Editing a nanobody against a sigma-70 region 4 domain

The target is an RNA polymerase sigma-70 region 4 domain-containing protein from a Poribacteria bacterium.

Target sequence: MTDSTTTRLAEADETMAHVKQAVAELSPKQKQVFILRYYQDLALREIGEVMGLQIGTIKSHLFNALRNLRQLLADYVQI

Starting nanobody, numbered sequentially along the chain: QVQLQESGGGTVQPGGSLKLSCSAAPEIVFEIAVMGWFRQAPGQEREFVAGITWSDGSTYYADSVKGRFTISRDNAMNAVYLQMNSVKAEDTAVYYCAAAILLLRVRRASAYYYWGQGTQVTVSS

In silico complex, binder last:
């Protein structure tokens, strides 16, 4: 049945779009910390060096980013 | 200030079994979406071993351990376990418990916000 396959492909594309949209809604600091951590795999110390911020501040931005994204993506969870 | 505490590491013979445990501090349990195990051998990068979702208990395994290791959880004890069976020399590593706040790309170490101190597992004759 093509309907089920088409629906899953559309949902996958929509999920990726919602991830991009949710990331775009983060504050600038939250977005930068999240991207550096999740997509560039920088350690928190390295992120602090890049952004000129102390580790505690980086951890705070990351925690808030993750909490915000969890709420924004509640219906679009990915592995 | 320990938020995740591993236990159960030790020495085991090839082909043997070992069970690792990890407990989560009560103050972080509400934030957990996924609990996972990573391992790091000397000179190697930290690698994903297994993960379990807190909400529905779905499990994920690295190909290298699938069929030999089982991850499980105990919500009453705020704990996860890694049952290691048919262990091999290449399983020798420090094993880390980790917890993710967001269920996104959870096979990557960068997805995990909370980390334990690690417990050594040594597979030797």
């Amino acid at each position: 049945m093509t309907d089920s396959t088409t629906t899953r492909l559309a949902e996958a594309d929509e999920t990726m779009a919602h991830v991009k949209q949710a990331v775009a809604e983060l504050s600038p600091k939250q977005k930068q910390v999240f991207i550096l951590r999740y997509y560039q795999d920088l350690a928190l110390r390295e992120i602090g060096e890049v952004m000129g911020l102390q580790i505690g501040t980086i951890k705070s931005h990351l925690f808030n980013a993750l909490r915000n994204l969890r709420q924004l993506l509640a219906d679009y969870v990915q592995i | 200030q320990v938020q995740l505490q591993e236990s159960g590491g030790g020495t085991v013979q090839p082909g043997g079994s070992l069970k690792l445990s990890c407990s989560a501090a009560p103050e972080i349990v509400f934030e957990i979406a996924v609990m996972g195990w990573f391992r790091q051998a000397p000179g190697q990068e930290r690698e994903f071993v297994a993960g379990i979702t807190w909400s529905d208990g779905s499990t994920y395994y690295a190909d290298s351990v699938k069929g030999r290791f089982t991850i499980s959880r105990d919500n009453a004890m705020n704990a996860v376990y890694l049952q290691m069976n048919s262990v091999k020399a290449e399983d020798t590593a420090v094993y880390y418990c980790a917890a993710a706040i967001l269920l996104l790309r959870v096979r990557r170490a960068s997805a995990y916000y909370y980390w334990g101190q690690g417990t050594q597992v040594t597979v030797s004759s």

Every structure and outcome here is a computed prediction, and none has been tested by experiment.

What does L102I, in the nanobody's CDR3 loop, do to the starting design?

Prediction: It ranks far lower, so the starting design remains the current lead. L102 rests against L66, L69 and R70 on a target helix, while the isoleucine version has no reliable pose. Isoleucine is just as greasy but branches closer to the backbone, which suggests that shape matters here.

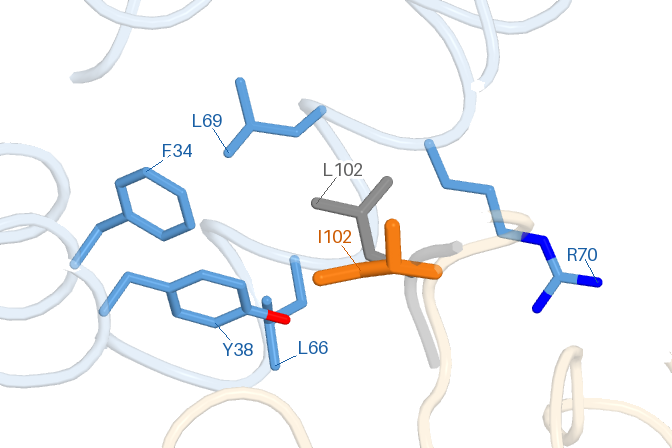
L102I near target L66, L69 and R70, with the old side chain gray, the new one orange and target residues blue. Only one of the repeated predictions is pictured each time, with dashes for its possible hydrogen bonds; the text counts only contacts that most of the models share.

How do the CDR3 edits L102R and L104F fare together?

Prediction: The pair ranks far worse than the current lead. The two leucines normally cover target L66, L69, R70 and Y38, and this candidate finds no dependable placement. A positive charge among target leucines and beside an arginine is a plausible cause, though the pair alone cannot settle that.

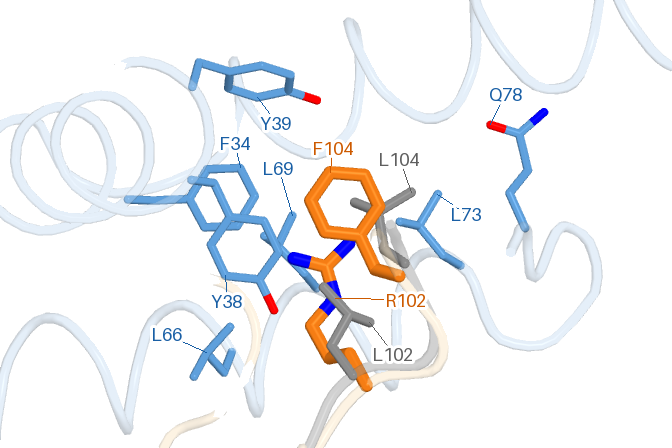
L102R and L104F with target F34, Y38, L66 and L69.

What about I32R in CDR1 combined with S110L in CDR3?

Prediction: This candidate scores far below the current lead. The nanobody's I32 only grazes target R70, whereas its S110 lies against target R37 and D41, hydrogen bonding to the backbone of the first and to the second. Leucine has no hydroxyl for such bonds, and the new arginine could repel target R70. Either might explain why no convincing pose emerges.

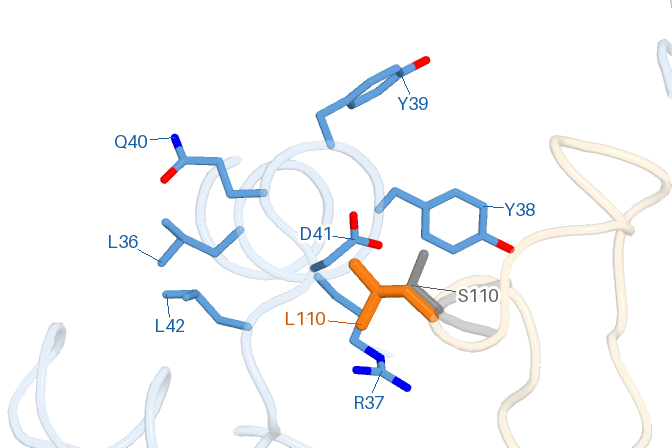
S110L beside target R37, Y38 and D41.

What happens with I101M and Y113K, both in CDR3?

Prediction: The ranking is about the same, and the current lead stays. In that design, I101 sits on target F63 and L66, while Y113 covers target L62, F63 and L66 and hydrogen bonds to the backbone of target K59.

With the edits, the pose shifts. Both new side chains lie against target Y38. M101 keeps the backbone hydrogen bond to target R70, and K113 makes a salt bridge with target D41 and a hydrogen bond to the backbone of target R37. The nanobody's F30 takes over target L62 and F63, and its E31 leaves target F63 and R67 for a salt bridge with R37. The gains and losses appear to cancel.

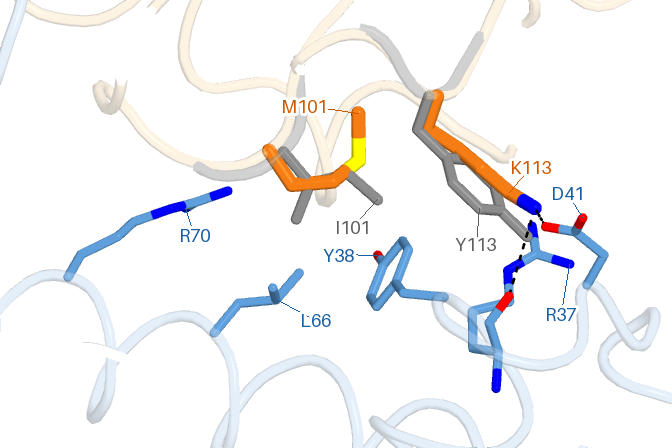
Y113K and I101M with target R37, Y38, D41, L66 and R70.

How does Y114N, in CDR3, compare?

Prediction: It ranks far lower. Y114 merely brushes target F63, yet with asparagine there the complex has no trustworthy pose. So light a contact does not explain the drop. Perhaps the ring helps hold CDR3 in shape.

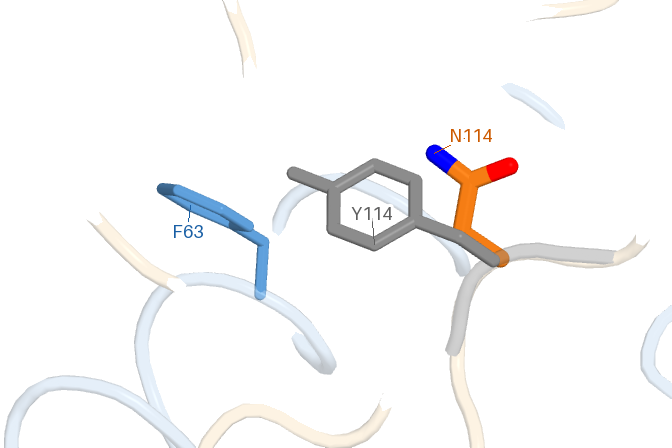
Y114N near target F63.

What does L104F do on its own in CDR3?

Prediction: It scores level with the current lead and is not kept. Leucine touches target Y38, while phenylalanine reaches V19, F34, Y38 and Y39. A ring suits this largely aromatic patch, but a wider footprint does not automatically raise the ranking. The result also points to L102R as the likely trouble in the earlier pair.

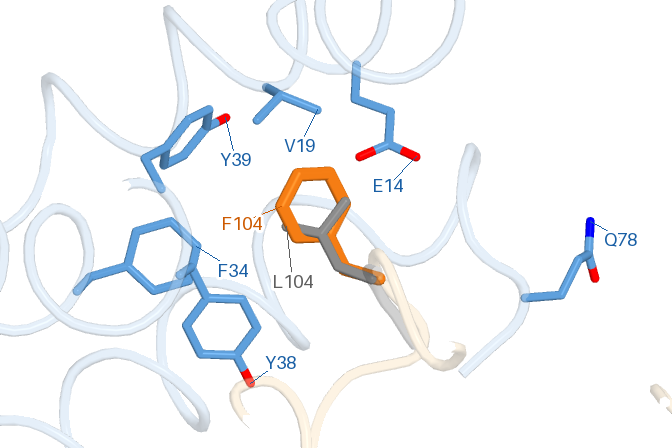
L104F among target V19, F34, Y38 and Y39.

Where does a candidate with the CDR3 edits R105E and Y114L land?

Prediction: Far below the current lead. The nanobody's R105 lies against target Y39 and its Y114 skims target F63, but the edited pair yields no reliable complex. One edit reverses a charge and the other removes a ring, and their effects cannot be separated.

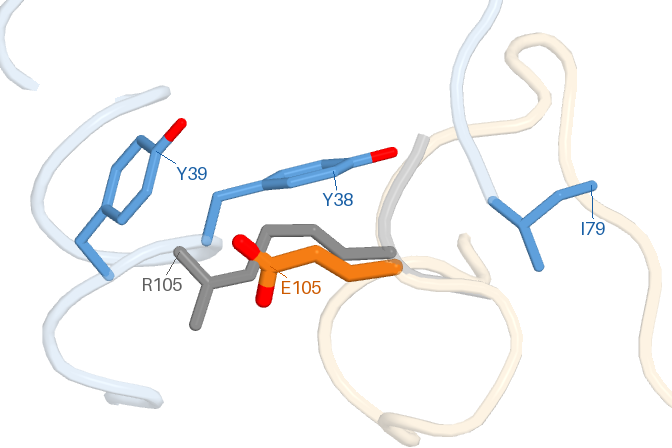
R105E near target Y38, Y39 and I79.

What is the effect of Y60F in CDR2 with I101Q in CDR3?

Prediction: The pair ranks worse. Position 60 has no steady hold on the target with either residue. Q101 still touches target L66 but loses isoleucine's contact with F63 and the backbone hydrogen bond to R70. The nanobody's F30 picks up a backbone bond to target R70, while its E31 loses target R67, salt bridge included. A polar amide on a greasy surface is the likelier cause, though it is not tested alone.

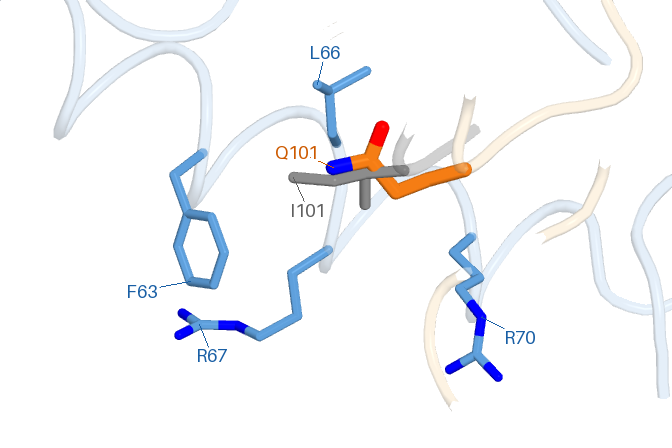
I101Q with target F63, L66, R67 and R70.

How does the single CDR3 edit R105F fare?

Prediction: It is predicted to impair binding severely. Arginine lies against target Y39, and although phenylalanine could in principle stack on a tyrosine, this candidate has no dependable pose. Arginine's reach, positive charge or hydrogen bonding may be what counts, since glutamate also differs in all three.

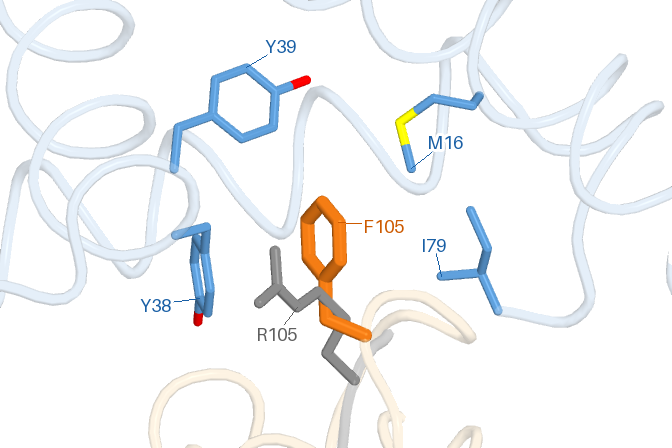
R105F near target Y38, Y39 and I79.

What comes of L102S in CDR3?

Prediction: The candidate ranks lower than the current lead. No convincing pose replaces the one in which leucine meets target L66, L69 and R70. Serine is small and polar, so it probably leaves that hydrophobic surface poorly covered.

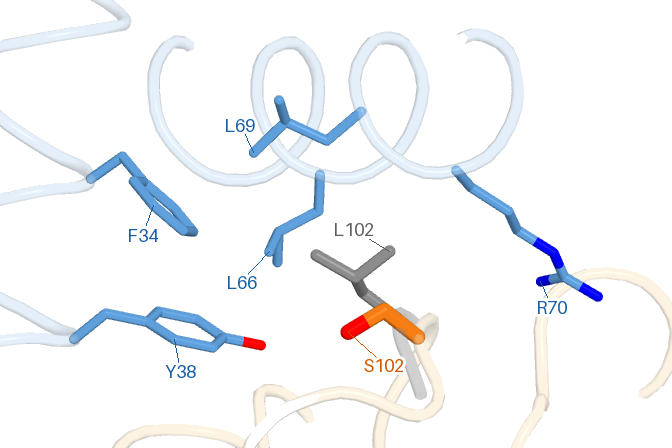
L102S with target L66, L69 and R70.

What does I32Q do in CDR1?

Prediction: It scores far below the current lead. Isoleucine hardly reaches target R70, so the contacts do not explain why glutamine leaves the placement uncertain. I32 may instead support the nanobody's own loops, a role that the earlier arginine could also have disturbed.

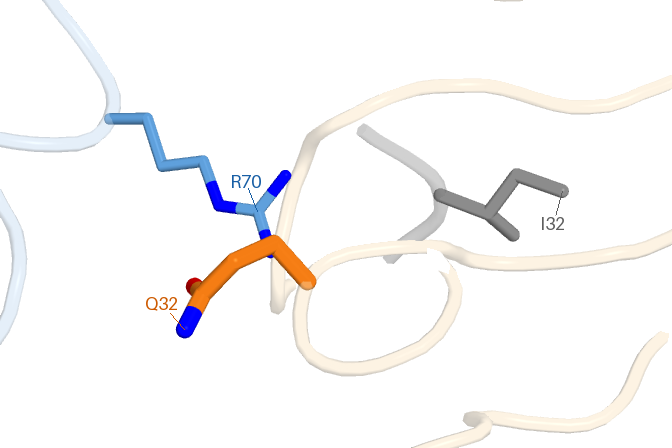
I32Q near target R70.

How does Y113L, in CDR3, compare with the current lead?

Prediction: It ranks far worse, with no reliable pose. Tyrosine spans target L62, F63 and L66 and hydrogen bonds to the backbone of K59. Leucine stays hydrophobic but lacks the broad ring and the hydroxyl, which this pose seems to need. Lysine was tolerated here only alongside I101M and in a shifted pose.

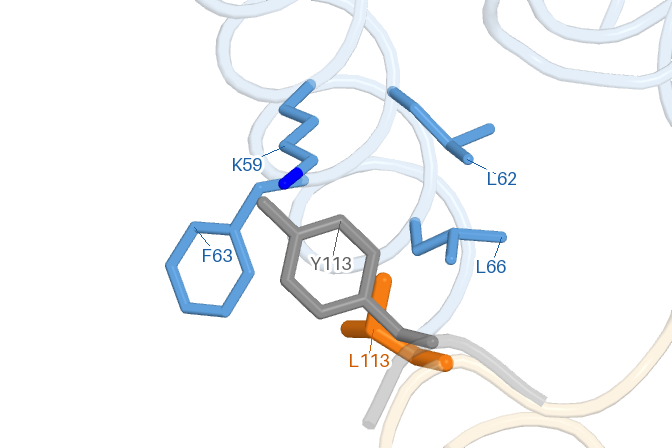
Y113L with target K59, L62, F63 and L66.

What happens with Y114F in CDR3?

Prediction: It ranks higher and becomes the current lead. Phenylalanine brushes target F63 just as tyrosine did, and elsewhere the nanobody's E31 gains a salt bridge with target R70. The local contacts do not explain the gain. Set beside asparagine and the paired leucine edit, the result suggests that the ring is useful and the hydroxyl dispensable.

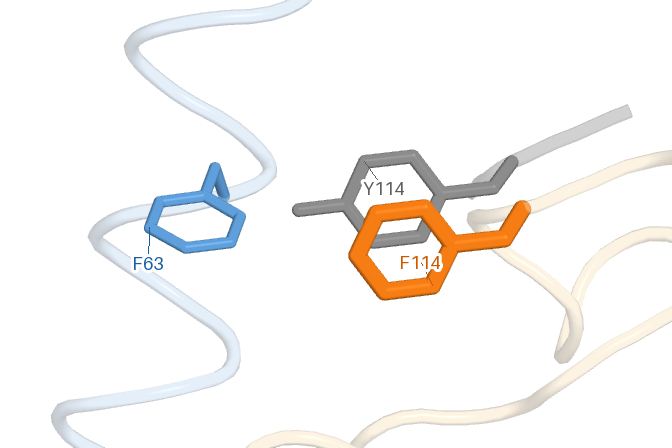
Y114F near target F63.

What do V106G and S110G do together in CDR3?

Prediction: They score far below the current lead, and the pose becomes uncertain. V106 has no steady target contact, while S110 lies against target R37 and D41 and hydrogen bonds to D41. Glycine cannot make that side-chain bond, and two glycines may also leave the loop too flexible.

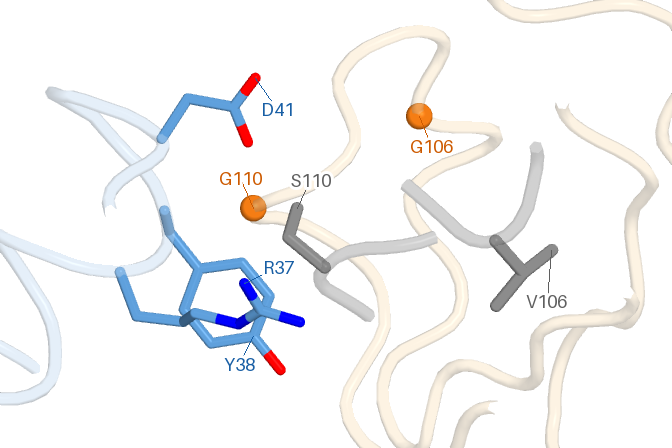
S110G and V106G with target R37, Y38 and D41.

How does Y60Q in CDR2 fare with S110D in CDR3?

Prediction: This pair ranks far lower and has no trustworthy pose. The nanobody's Y60 makes no lasting target contact. Aspartate at 110 would replace a hydrogen bond donor with a negative charge beside target D41, so repulsion is plausible, although Y60Q may contribute.

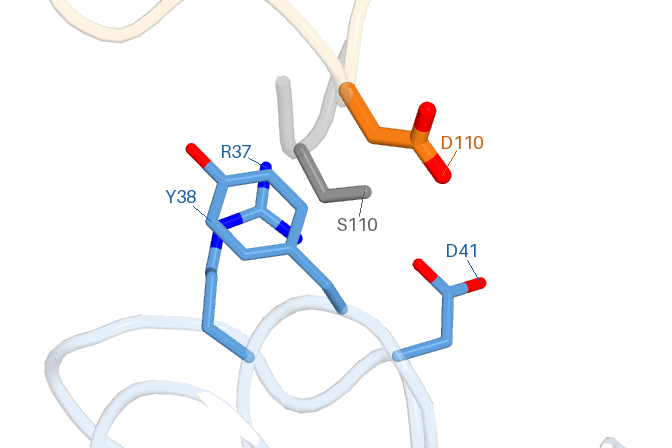
S110D beside target R37, Y38 and D41.

What does L102I do in a CDR3 that now carries Y114F?

Prediction: It ranks far worse than the current lead. This time there is a pose to inspect. Isoleucine keeps target L66 and R70 but misses L69, and the nanobody's L104 loses target Y38. Leucine's more distant branch seems to reach L69 and help seat the neighboring part of the loop.

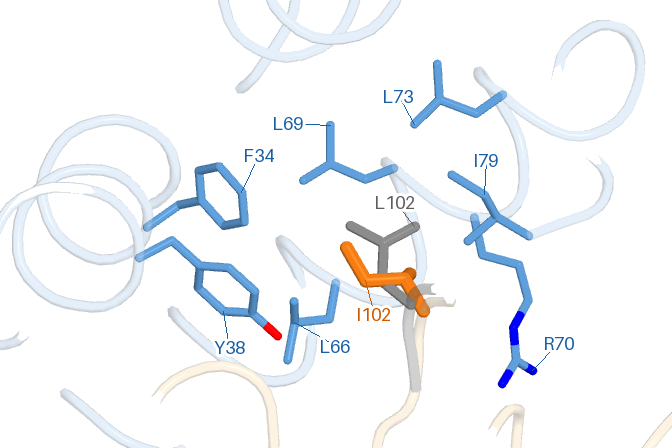
L102I with target Y38, L66, L69 and R70.

What is the outcome of F30Q in CDR1 with L104Y in CDR3?

Prediction: The pair is predicted to improve binding, and both edits join the current lead. Position 30 only grazes target R70 before and after. L104 touches target V19 and Y38 in the preceding lead, and tyrosine adds F34 and Y39, with a hydrogen bond to Y39. The nanobody's S110 no longer packs against target D41.

Phenylalanine at 104 covered the same four target residues without that bond and only tied, so the hydroxyl is an appealing explanation. That was a different background, however, and F30Q may share the credit.

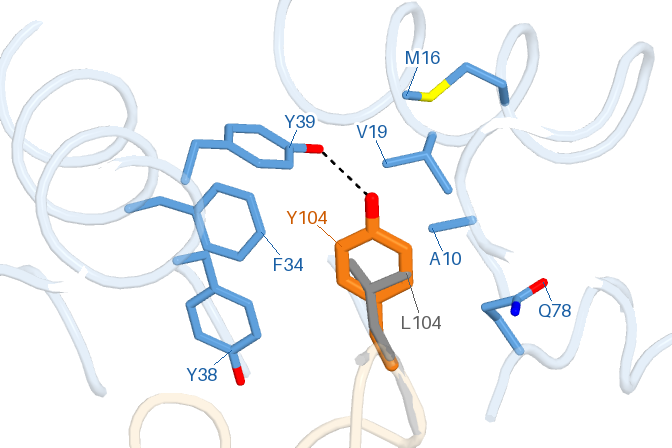
L104Y among target V19, F34, Y38 and Y39.

How does I32W, in CDR1, fare?

Prediction: It scores far below the current lead. Isoleucine's slight touch on target R70 gives way to an uncertain pose. Tryptophan is hydrophobic but much bulkier, so together with arginine and glutamine it suggests that this position needs a compact nonpolar side chain.

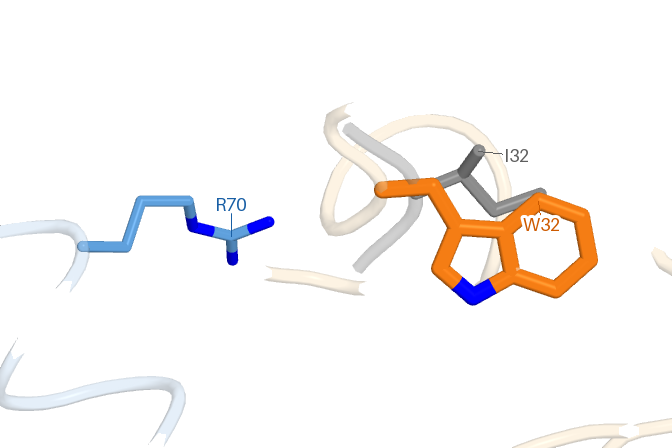
I32W near target R70.

What about Y60F in CDR2 together with L103P in CDR3?

Prediction: The candidate ranks better and takes over as the current lead. Position 60 still has no steady target contact. L103 touched target V77 in the starting design but has no steady partner in the preceding lead, whereas proline nestles against V77 and I79 in the target's C-terminal loop. Its ring offers a compact nonpolar surface and may also stiffen CDR3. That makes L103P the more obvious contributor, but neither edit is tested alone.

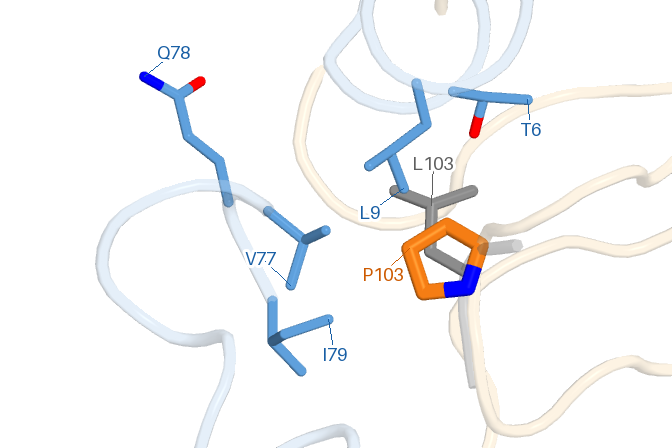
L103P beside target V77, Q78 and I79.

This candidate is the best overall. It carries F30Q, Y60F, L103P, L104Y and Y114F, ranks far above the starting design and has a confidently predicted interface.

Final nanobody: QVQLQESGGGTVQPGGSLKLSCSAAPEIVQEIAVMGWFRQAPGQEREFVAGITWSDGSTFYADSVKGRFTISRDNAMNAVYLQMNSVKAEDTAVYYCAAAILPYRVRRASAYYFWGQGTQVTVSS

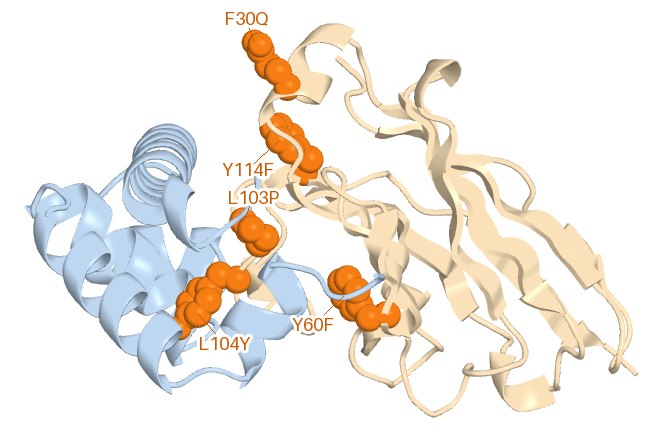
The final complex, with the target pale blue, the nanobody pale orange and the side chains that differ from the start as orange spheres.

So what does this target want from a binder? The predictions favor a CDR3 that covers two hydrophobic patches. On the target helix bearing L62, F63, L66 and L69, they favor the nanobody's I101, with its backbone bond to target R70, leucine specifically at 102, and Y113, with its bond to the backbone of target K59. On target V19, F34, Y38 and Y39, they favor tyrosine at 104, which can both pack and hydrogen bond. Next door, proline at 103 suits target V77 and I79, and the nanobody's S55 also touches I79.

Polar contacts frame these patches. The nanobody's R105 lies on target Y39 and bonds to the backbone of Y38, and its S110 hydrogen bonds to target D41. Its E31 and R108 form salt bridges with target R67 and D41 respectively, and its A111 makes a backbone bond to target Y38, though these three are never edited.

The predictions disfavor isoleucine, serine or arginine at nanobody position 102, leucine at 113 and phenylalanine at 105. On the weaker evidence of paired edits, they also argue against glutamine at 101, glutamate at 105 and replacing S110. Finally, they favor keeping isoleucine at 32 and an aromatic ring, preferably phenylalanine, at 114, even though both positions hardly touch the target.